Editing a nanobody against a halobacterial Hsp20 protein

The surface covered by this nanobody consisted mostly of beta strands, with a short helix and a few loop residues alongside. It offered hydrophobic side chains, some charges and accessible backbone groups, and it belonged to an Hsp20/alpha crystallin family protein from Halobacteria. All structures and binding outcomes here came from prediction, and none was measured.

The target sequence was: MFDARFDDDEFVVTADVPGTSKDDLSIGIDPKTNDLVIGKNGTVLERVSLPWQSPEATRVWFNNGVLEVRVRPADP

The starting nanobody was: QVQLVESGGGLVRTGGSLRLSCAASGSISRIYDVKWYRQAPGLQREWIATIFSFGDPFYASSVEGRFTGSRENEETVYLYLNNLEPEDTAVYYCEVIDLRTFESYWGQGTQVTVSS

Backbone model:
């Protein structure tokens, strides 16, 4: 299950990834496509288009099969 | 053409600290994760940390609070090992996962030995 929303000035991506452990995850922002990339064990789980150019992550958090990534615009 | 070199291992007494480094060179994209693993003799390799290209690292519970990862620059990631105990003795490896190609690269390992 995948969800993306705004919370204040942040874009919040939440994913339910049951059966996934912390060591399975890879997360990055592709500067060419401006996508958040979430991978598991060397495969892409999800790509999420981000609403700003040059965004930066403020938090990557994982607990009980739930991944949360918060992203905000870089200083304007 | 990607080369990984781990370094910073050595012999240290219980309670001591070391700084390991994972340096990537060659044609790797600028978005990559670094995962740290360790393997003690006769045991299976254990994941201990993931340092993302952004945000806070993830840690295994066995090392959380004692080990800290950070990215120094586009090519180098550090793993600070604090309050070391004899059971931390192992060969430490880094794996770099290029998030554009999903190719992974491994270093050859650096030995950490913790004496009592």
């Amino acid at each position: 299950m995948f969800d993306a929303r705004f919370d204040d000035d942040e874009f919040v991506v939440t994913a339910d990834v049951p059966g996934t452990s912390k060591d399975d995850l890879s997360i990055g922002i592709d500067p060419k496509t401006n996508d958040l990339v979430i991978g598991k064990n060397g495969t892409v789980l999800e790509r999420v288009s981000l609403p700003w150019q040059s965004p930066e992550a403020t938090r990557v958090w994982f607990n009980n099969g739930v991944l949360e990534v918060r992203v905000r615009p870089a200083d304007p | 053409q990607v080369q990984l070199v781990e370094s910073g291992g050595g012999l240290v007494r219980t309670g001591g600290s070391l700084r390991l480094s994972c340096a990537a060179s060659g044609s790797i994209s600028r978005i990559y994760d670094v995962k740290w693993y360790r393997q003690a003799p006769g045991l299976q390799r254990e994941w201990i940390a993931t340092i993302f290209s952004f945000g806070d690292p993830f840690y295994a519970s066995s090392v959380e609070g004692r080990f800290t990862g950070s990215r120094e620059n586009e090519e180098t990631v550090y793993l600070y090992l604090n309050n070391l105990e004899p059971e931390d003795t192992a060969v430490y490896y880094c794996e770099v996962i290029d998030l554009r190609t999903f190719e992974s690269y491994w270093g050859q390992g650096t030995q950490v030995t913790v004496s009592s």

At the start, the binder's CDR1 loop lay along the target strand from Leu25 to Asp30. CDR2 reached from that strand to the target's Val60, Trp61 and Phe62, while CDR3 extended to its Thr43 and Val44. Each trial edited the best design so far, called the parent, and was compared with it.

The first trial, R30S+F54V, was predicted to be helpful. The binder's Arg30 had made no steady contact, and Ser30 only brushed the target's Pro31. Val54 kept the phenylalanine's contacts with target Ile27, Gly28 and Ile29 but gave up Ala57, Val60 and Val69. Meanwhile the binder's Phe52 gained packing against Leu25 and Ser26, and the backbone of its Tyr59 hydrogen-bonded to Lys22. Smaller side chains may have let the binder settle better, though neither edit could be credited alone. Both were carried forward.

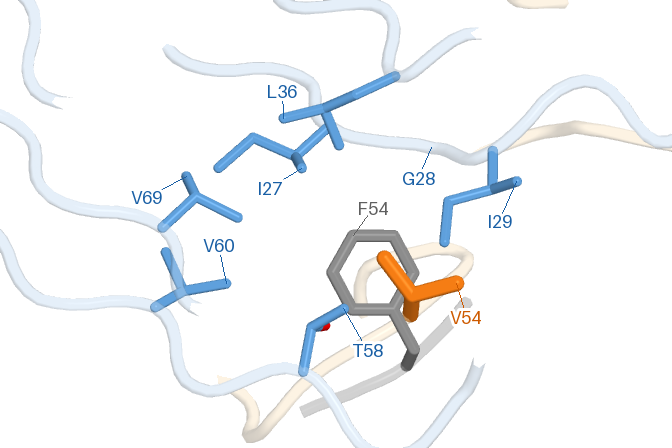
F54V is shown with the old side chain in gray, the new one in orange, and target residues including Ile27, Gly28, Ile29 and Val60 in blue. Dashes in these pictures mark polar contacts in a single prediction; the text goes by what most predictions agree on, which may be fewer bonds.

With S29N in the second trial, computed binding went up sharply. The binder's Ser29 had lacked a steady partner, and Asn29 merely grazed the target's Pro31. The larger change was next door, where binder Ser30 now packed against target Ile29 and bonded to its backbone through both main chain and hydroxyl. Asparagine may have favored a loop shape that paired with this strand, outweighing losses such as the bond from binder Asp33 to target Ile27. The edit joined the parent.

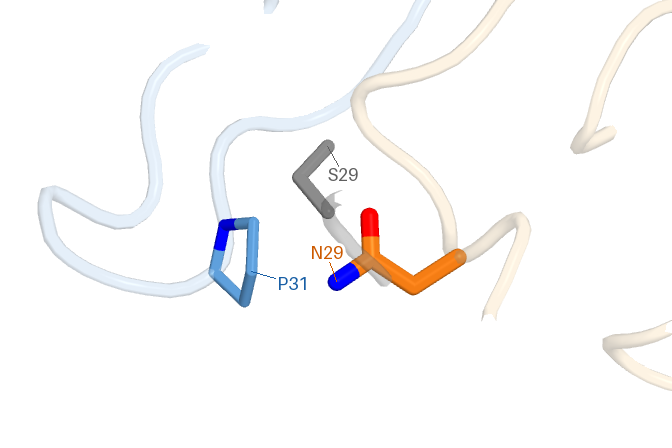
S29N is shown beside the target's Pro31, with the old binder laid onto the new pose.

The third trial, S53Y+I97Y, greatly reduced predicted binding. Binder position 53 stayed at the fringe of the interface. Ile97 had just reached the target's Ser26, whereas Tyr97 packed against Ser26 and Gly42 and bonded to the Gly42 backbone. However, the binder lost hydrogen bonds from its Ile31 to target Ile29 and from its Asp33 to target Ser26. Added bulk at either site may have disturbed CDR1, and the parent stood.

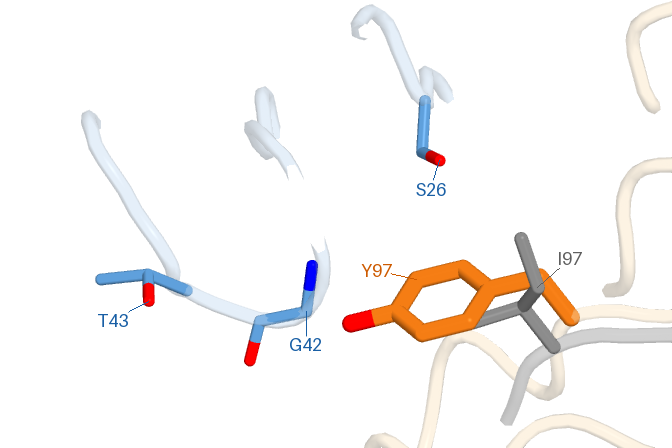
I97Y is shown with the target's Ser26, Gly42 and Thr43.

S30H, the fourth trial, was predicted to be very harmful and was dropped. His30 kept none of the serine's contacts with target Ile29, and the neighboring binder Ile31 lost its backbone bond to that residue too. An imidazole ring probably could not fit where a small hydroxyl had tucked against the strand.

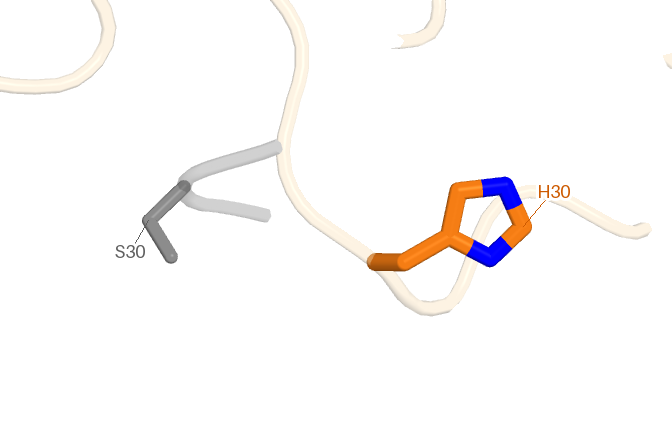
S30H is shown with the old binder laid onto the new pose and no target residue near enough to draw.

In the fifth trial, N29M+I31V, computed binding went down steeply. Met29 lost the light touch on target Pro31. The binder's Ile31 had bonded to the target's Ile29 backbone and rested against Ile29, Asp30, Pro31 and Val37, but Val31 retained only Pro31. Binder Ser30 also let go of the strand. Either edit could have undone the pairing, and neither was kept.

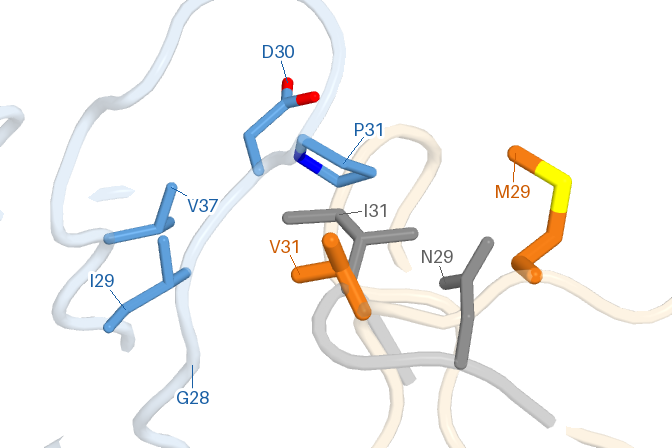
N29M+I31V is shown with the target's Gly28 through Pro31 and Val37.

The sixth trial, D56F, left predicted binding essentially unchanged. The binder's Asp56 had scarcely met target Val60, while Phe56 lay across Ala57, Thr58, Arg59 and Val60. Binder Asp33 and Ser53 gained bonds to the target's Ile27 backbone, but Ser30 lost its hold on Ile29. Gains and losses seemed to cancel, and the parent stayed as it was.

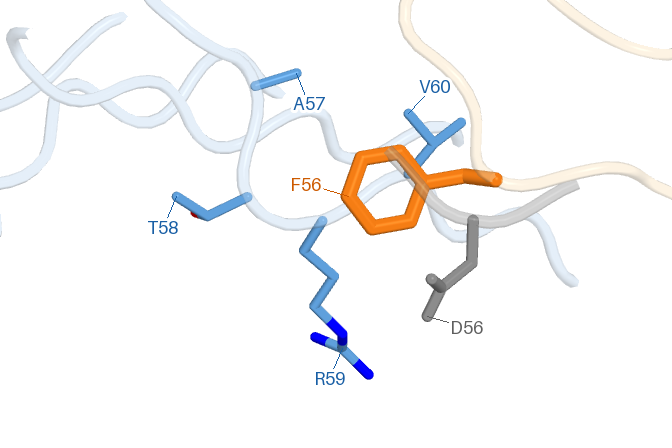
D56F is shown with the target's Ala57, Thr58, Arg59 and Val60.

After I31S in the seventh trial, predicted binding was much reduced. Ser31 preserved the backbone bond to target Ile29 but lost all the isoleucine's packing, and binder Asp33 traded its bond to target Ser26 for one to Ile27. This suggested that backbone pairing needed the support of a sizable hydrophobic side chain here. Isoleucine was retained.

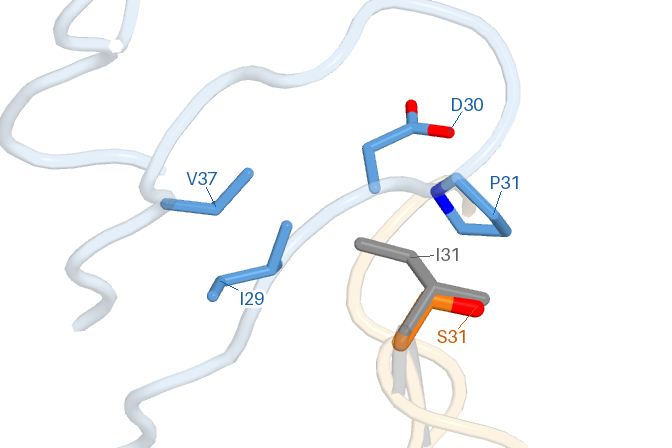
I31S is shown with the target's Ile29, Asp30, Pro31 and Val37.

The eighth trial, V54I+D98N, improved predicted binding. In the parent, Val54 touched the target's Ile29 and Ala57, and the slightly longer isoleucine reached Ile27 as well. Binder position 98 had no steady contact before or after, but nearby Arg100 gained a salt bridge to target Asp30, while binder Ile31 slipped off Pro31. Better hydrophobic filling may have helped, or removing a negative charge may have freed the arginine. The trial did not separate these ideas, and both edits entered the parent.

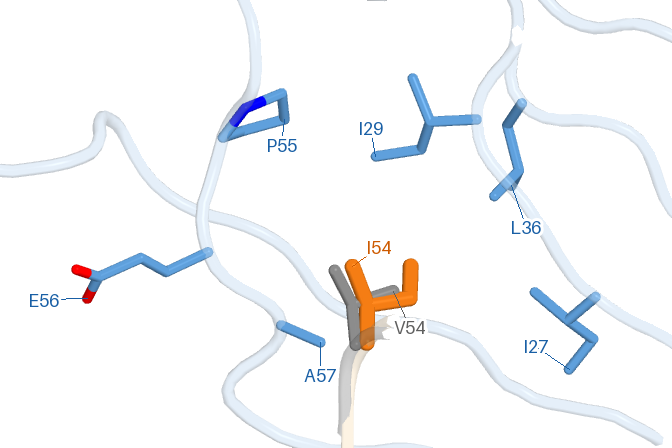
V54I is shown among target residues including Ile27, Ile29, Leu36 and Ala57.

The ninth trial, G55N, was predicted to be harmful. The binder's Gly55 had skimmed target Ala57 and Val60. Asn55 bonded to the Ala57 backbone and packed against Arg59 and Val60, so the contacts did not explain the decline. Glycine allows backbone angles that other residues find costly, and CDR2 may have relied on that freedom. The edit was set aside.

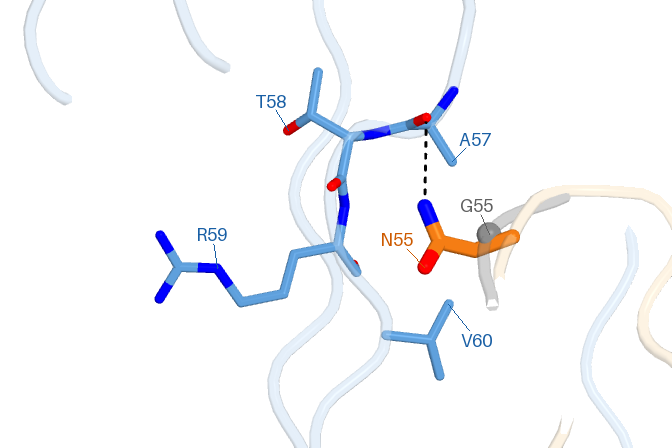
G55N is shown with the target's Ala57 through Val60.

With S30L in the tenth trial, computed binding went far down, so serine stayed. Leu30 still paired its backbone with target Ile29 and still packed against it. The only contact lost was the side-chain hydrogen bond, which leucine cannot make. That pointed to the serine hydroxyl as important, although leucine's greater size may also have counted.

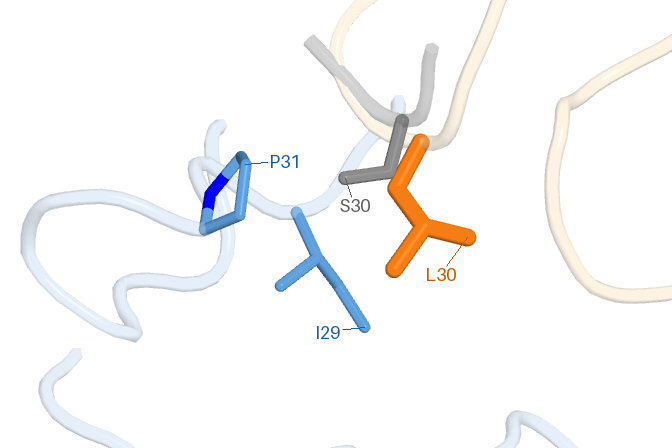
S30L is shown with the target's Ile29 and Pro31.

The eleventh trial, S30F+T50W, was predicted to be severely harmful. In the parent, Ser30 held target Ile29 and Thr50 lay just within reach of target Leu25. With large aromatic rings at both sites, the binder could not be placed reliably, so no new contacts could be interpreted. Losing the serine was a plausible cause, but the tryptophan's share was unknown. Neither edit was adopted.

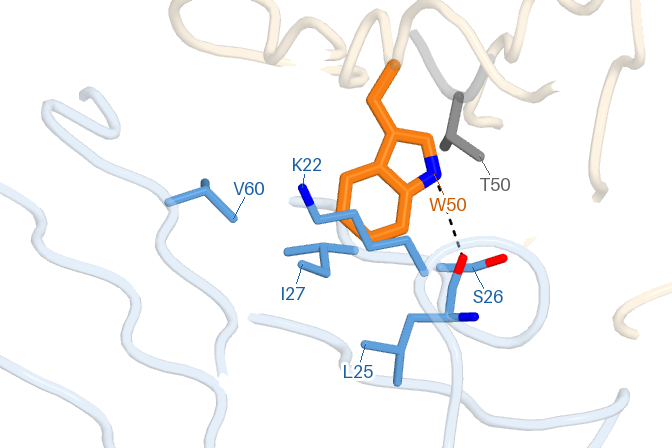
T50W is shown with target residues including Lys22, Leu25, Ile27 and Val60.

I54Y+R100Q, the twelfth trial, strongly reduced predicted binding. Tyr54 kept the target's Ile29 and Ala57 but exchanged hydrophobic Ile27 for Glu56. Gln100 no longer set a positive charge near target Lys32, yet it replaced the salt bridge to Asp30 with a hydrogen bond and packing. Poorer hydrophobic fit, the lost charge pair or both could have been responsible, and the parent remained.

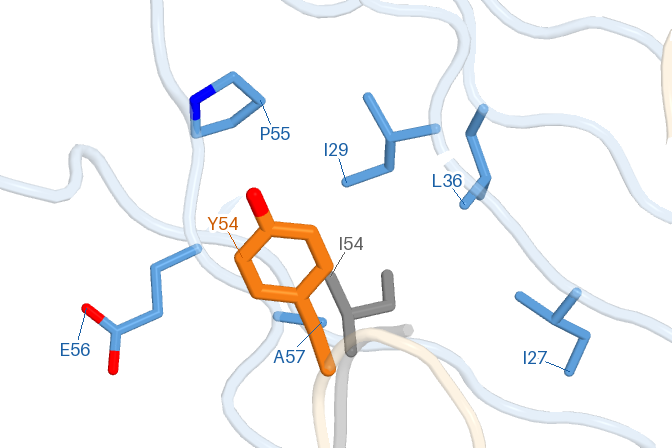
I54Y is shown among target residues including Ile27, Ile29, Glu56 and Ala57.

In the thirteenth trial, T50I+I97F, computed binding went down by a wide margin. Binder position 50 shifted its faint contact from target Leu25 to Lys22, and Phe97 pressed against Ser26 and Gly42. The binder's Tyr59 lost its bond to Lys22, and its Phe102 came away from Gly39. New packing appeared to come at the expense of established contacts, and the pair was discarded.

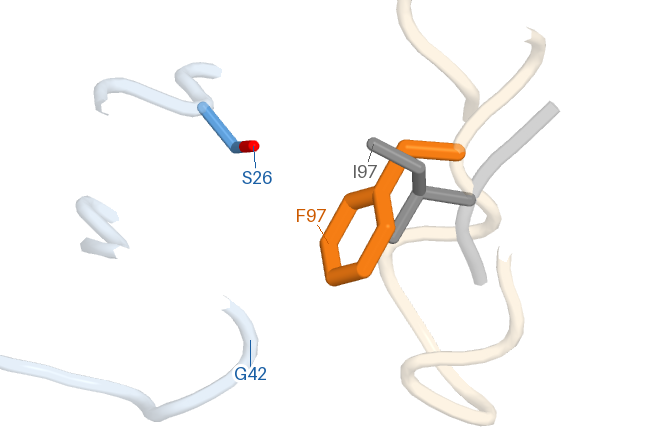
I97F is shown with the target's Ser26 and Gly42.

The fourteenth trial, G55L, reduced predicted binding and was not kept. Leu55 reached well beyond the glycine, into the hydrophobic patch of target Ile27, Ala57, Val60 and Val69. In exchange, the binder's Phe52 lost Val60, its Phe58 lost Trp61, and its Tyr59 lost the bond to Lys22. Filling the patch from this position apparently displaced the rest of CDR2.

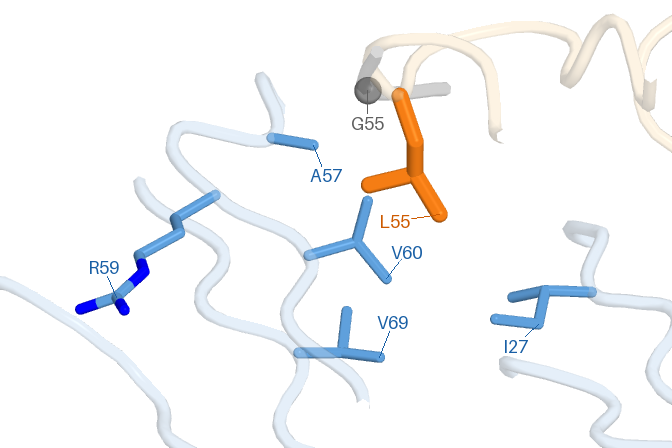
G55L is shown with the target's Ile27, Ala57, Arg59, Val60 and Val69.

G55P, in the fifteenth trial, was predicted to be harmful. Pro55 made only glancing contact with target Ala57 and Thr58. Binder Ile54 gained Val60, but binder Phe58 lost Trp61. Polar, hydrophobic and rigid replacements had now all fallen short, consistent with a need for glycine's small size or flexibility. Glycine stayed.

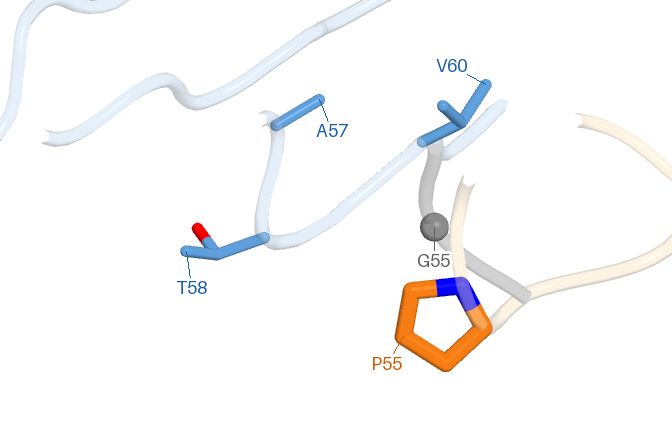
G55P is shown with the target's Ala57, Thr58 and Val60.

The sixteenth trial made I97F alone, and predicted binding was greatly reduced. Phe97 leaned on target Gly42, where isoleucine had lightly touched Ser26. Once more the binder's Tyr59 lost its bond to Lys22 and its Phe102 lost Gly39. The phenylalanine was therefore enough to produce those losses without T50I, probably by crowding the interface, and it was rejected.

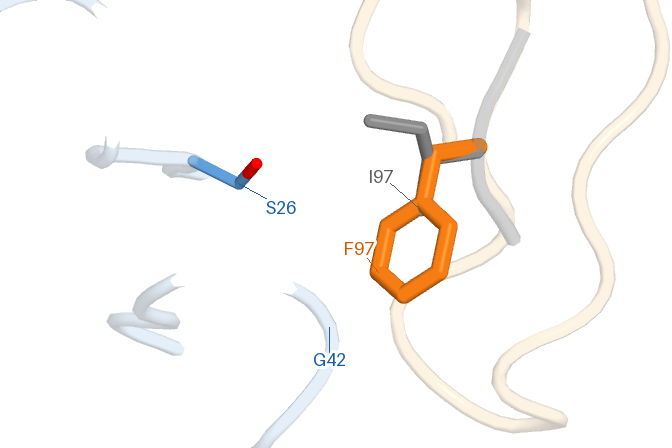
I97F, as a single edit, is shown with the target's Ser26 and Gly42.

The best design overall came from the eighth trial and carried S29N+R30S+F54I+D98N. Its predicted binding was greatly improved over the start, and its interface was modelled with confidence.

Its sequence was: QVQLVESGGGLVRTGGSLRLSCAASGSINSIYDVKWYRQAPGLQREWIATIFSIGDPFYASSVEGRFTGSRENEETVYLYLNNLEPEDTAVYYCEVINLRTFESYWGQGTQVTVSS

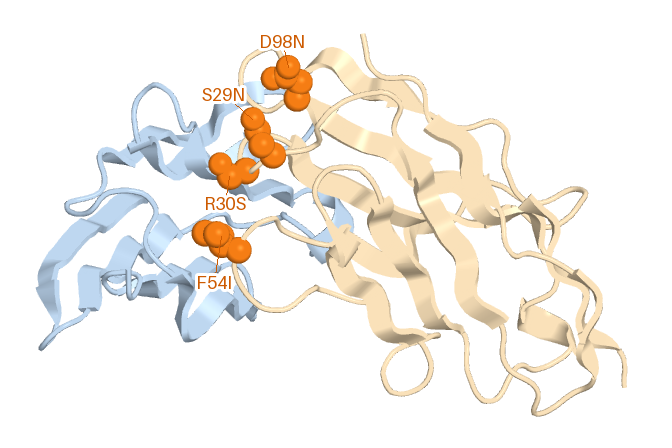
The whole final complex is shown with the target in pale blue, the binder in pale orange, and side chains that differ from the start as orange spheres.

Taken together, the predictions favored a binder whose CDR1 paired with the target backbone at Ile29. That meant a small hydroxyl-bearing serine at binder position 30, a hydrophobic isoleucine at 31, and an asparagine at 29 that seemed to act indirectly. Farther along, the binder's Asp33 and Lys35 supplied hydrogen bonds to target Ser26 and to the backbone of Asp23 and Leu25.

Around that pairing, the favored design had a medium-sized aliphatic residue at 54, glycine at 55, and a positive Arg100 facing target Asp30 with neutral Asn98 nearby, although positions 54, 98 and 100 were never edited alone. The binder's Trp47, Phe52, Phe58, Leu99 and Phe102 provided aromatic and aliphatic packing, with no alternatives tested. The predictions disfavored bulky residues at 30, shorter ones at 31, replacements for Gly55 and aromatic rings at 97. Extra contacts brought no predicted gain when they cost the binder its hydrogen bonds to the target's Ile29 or Lys22.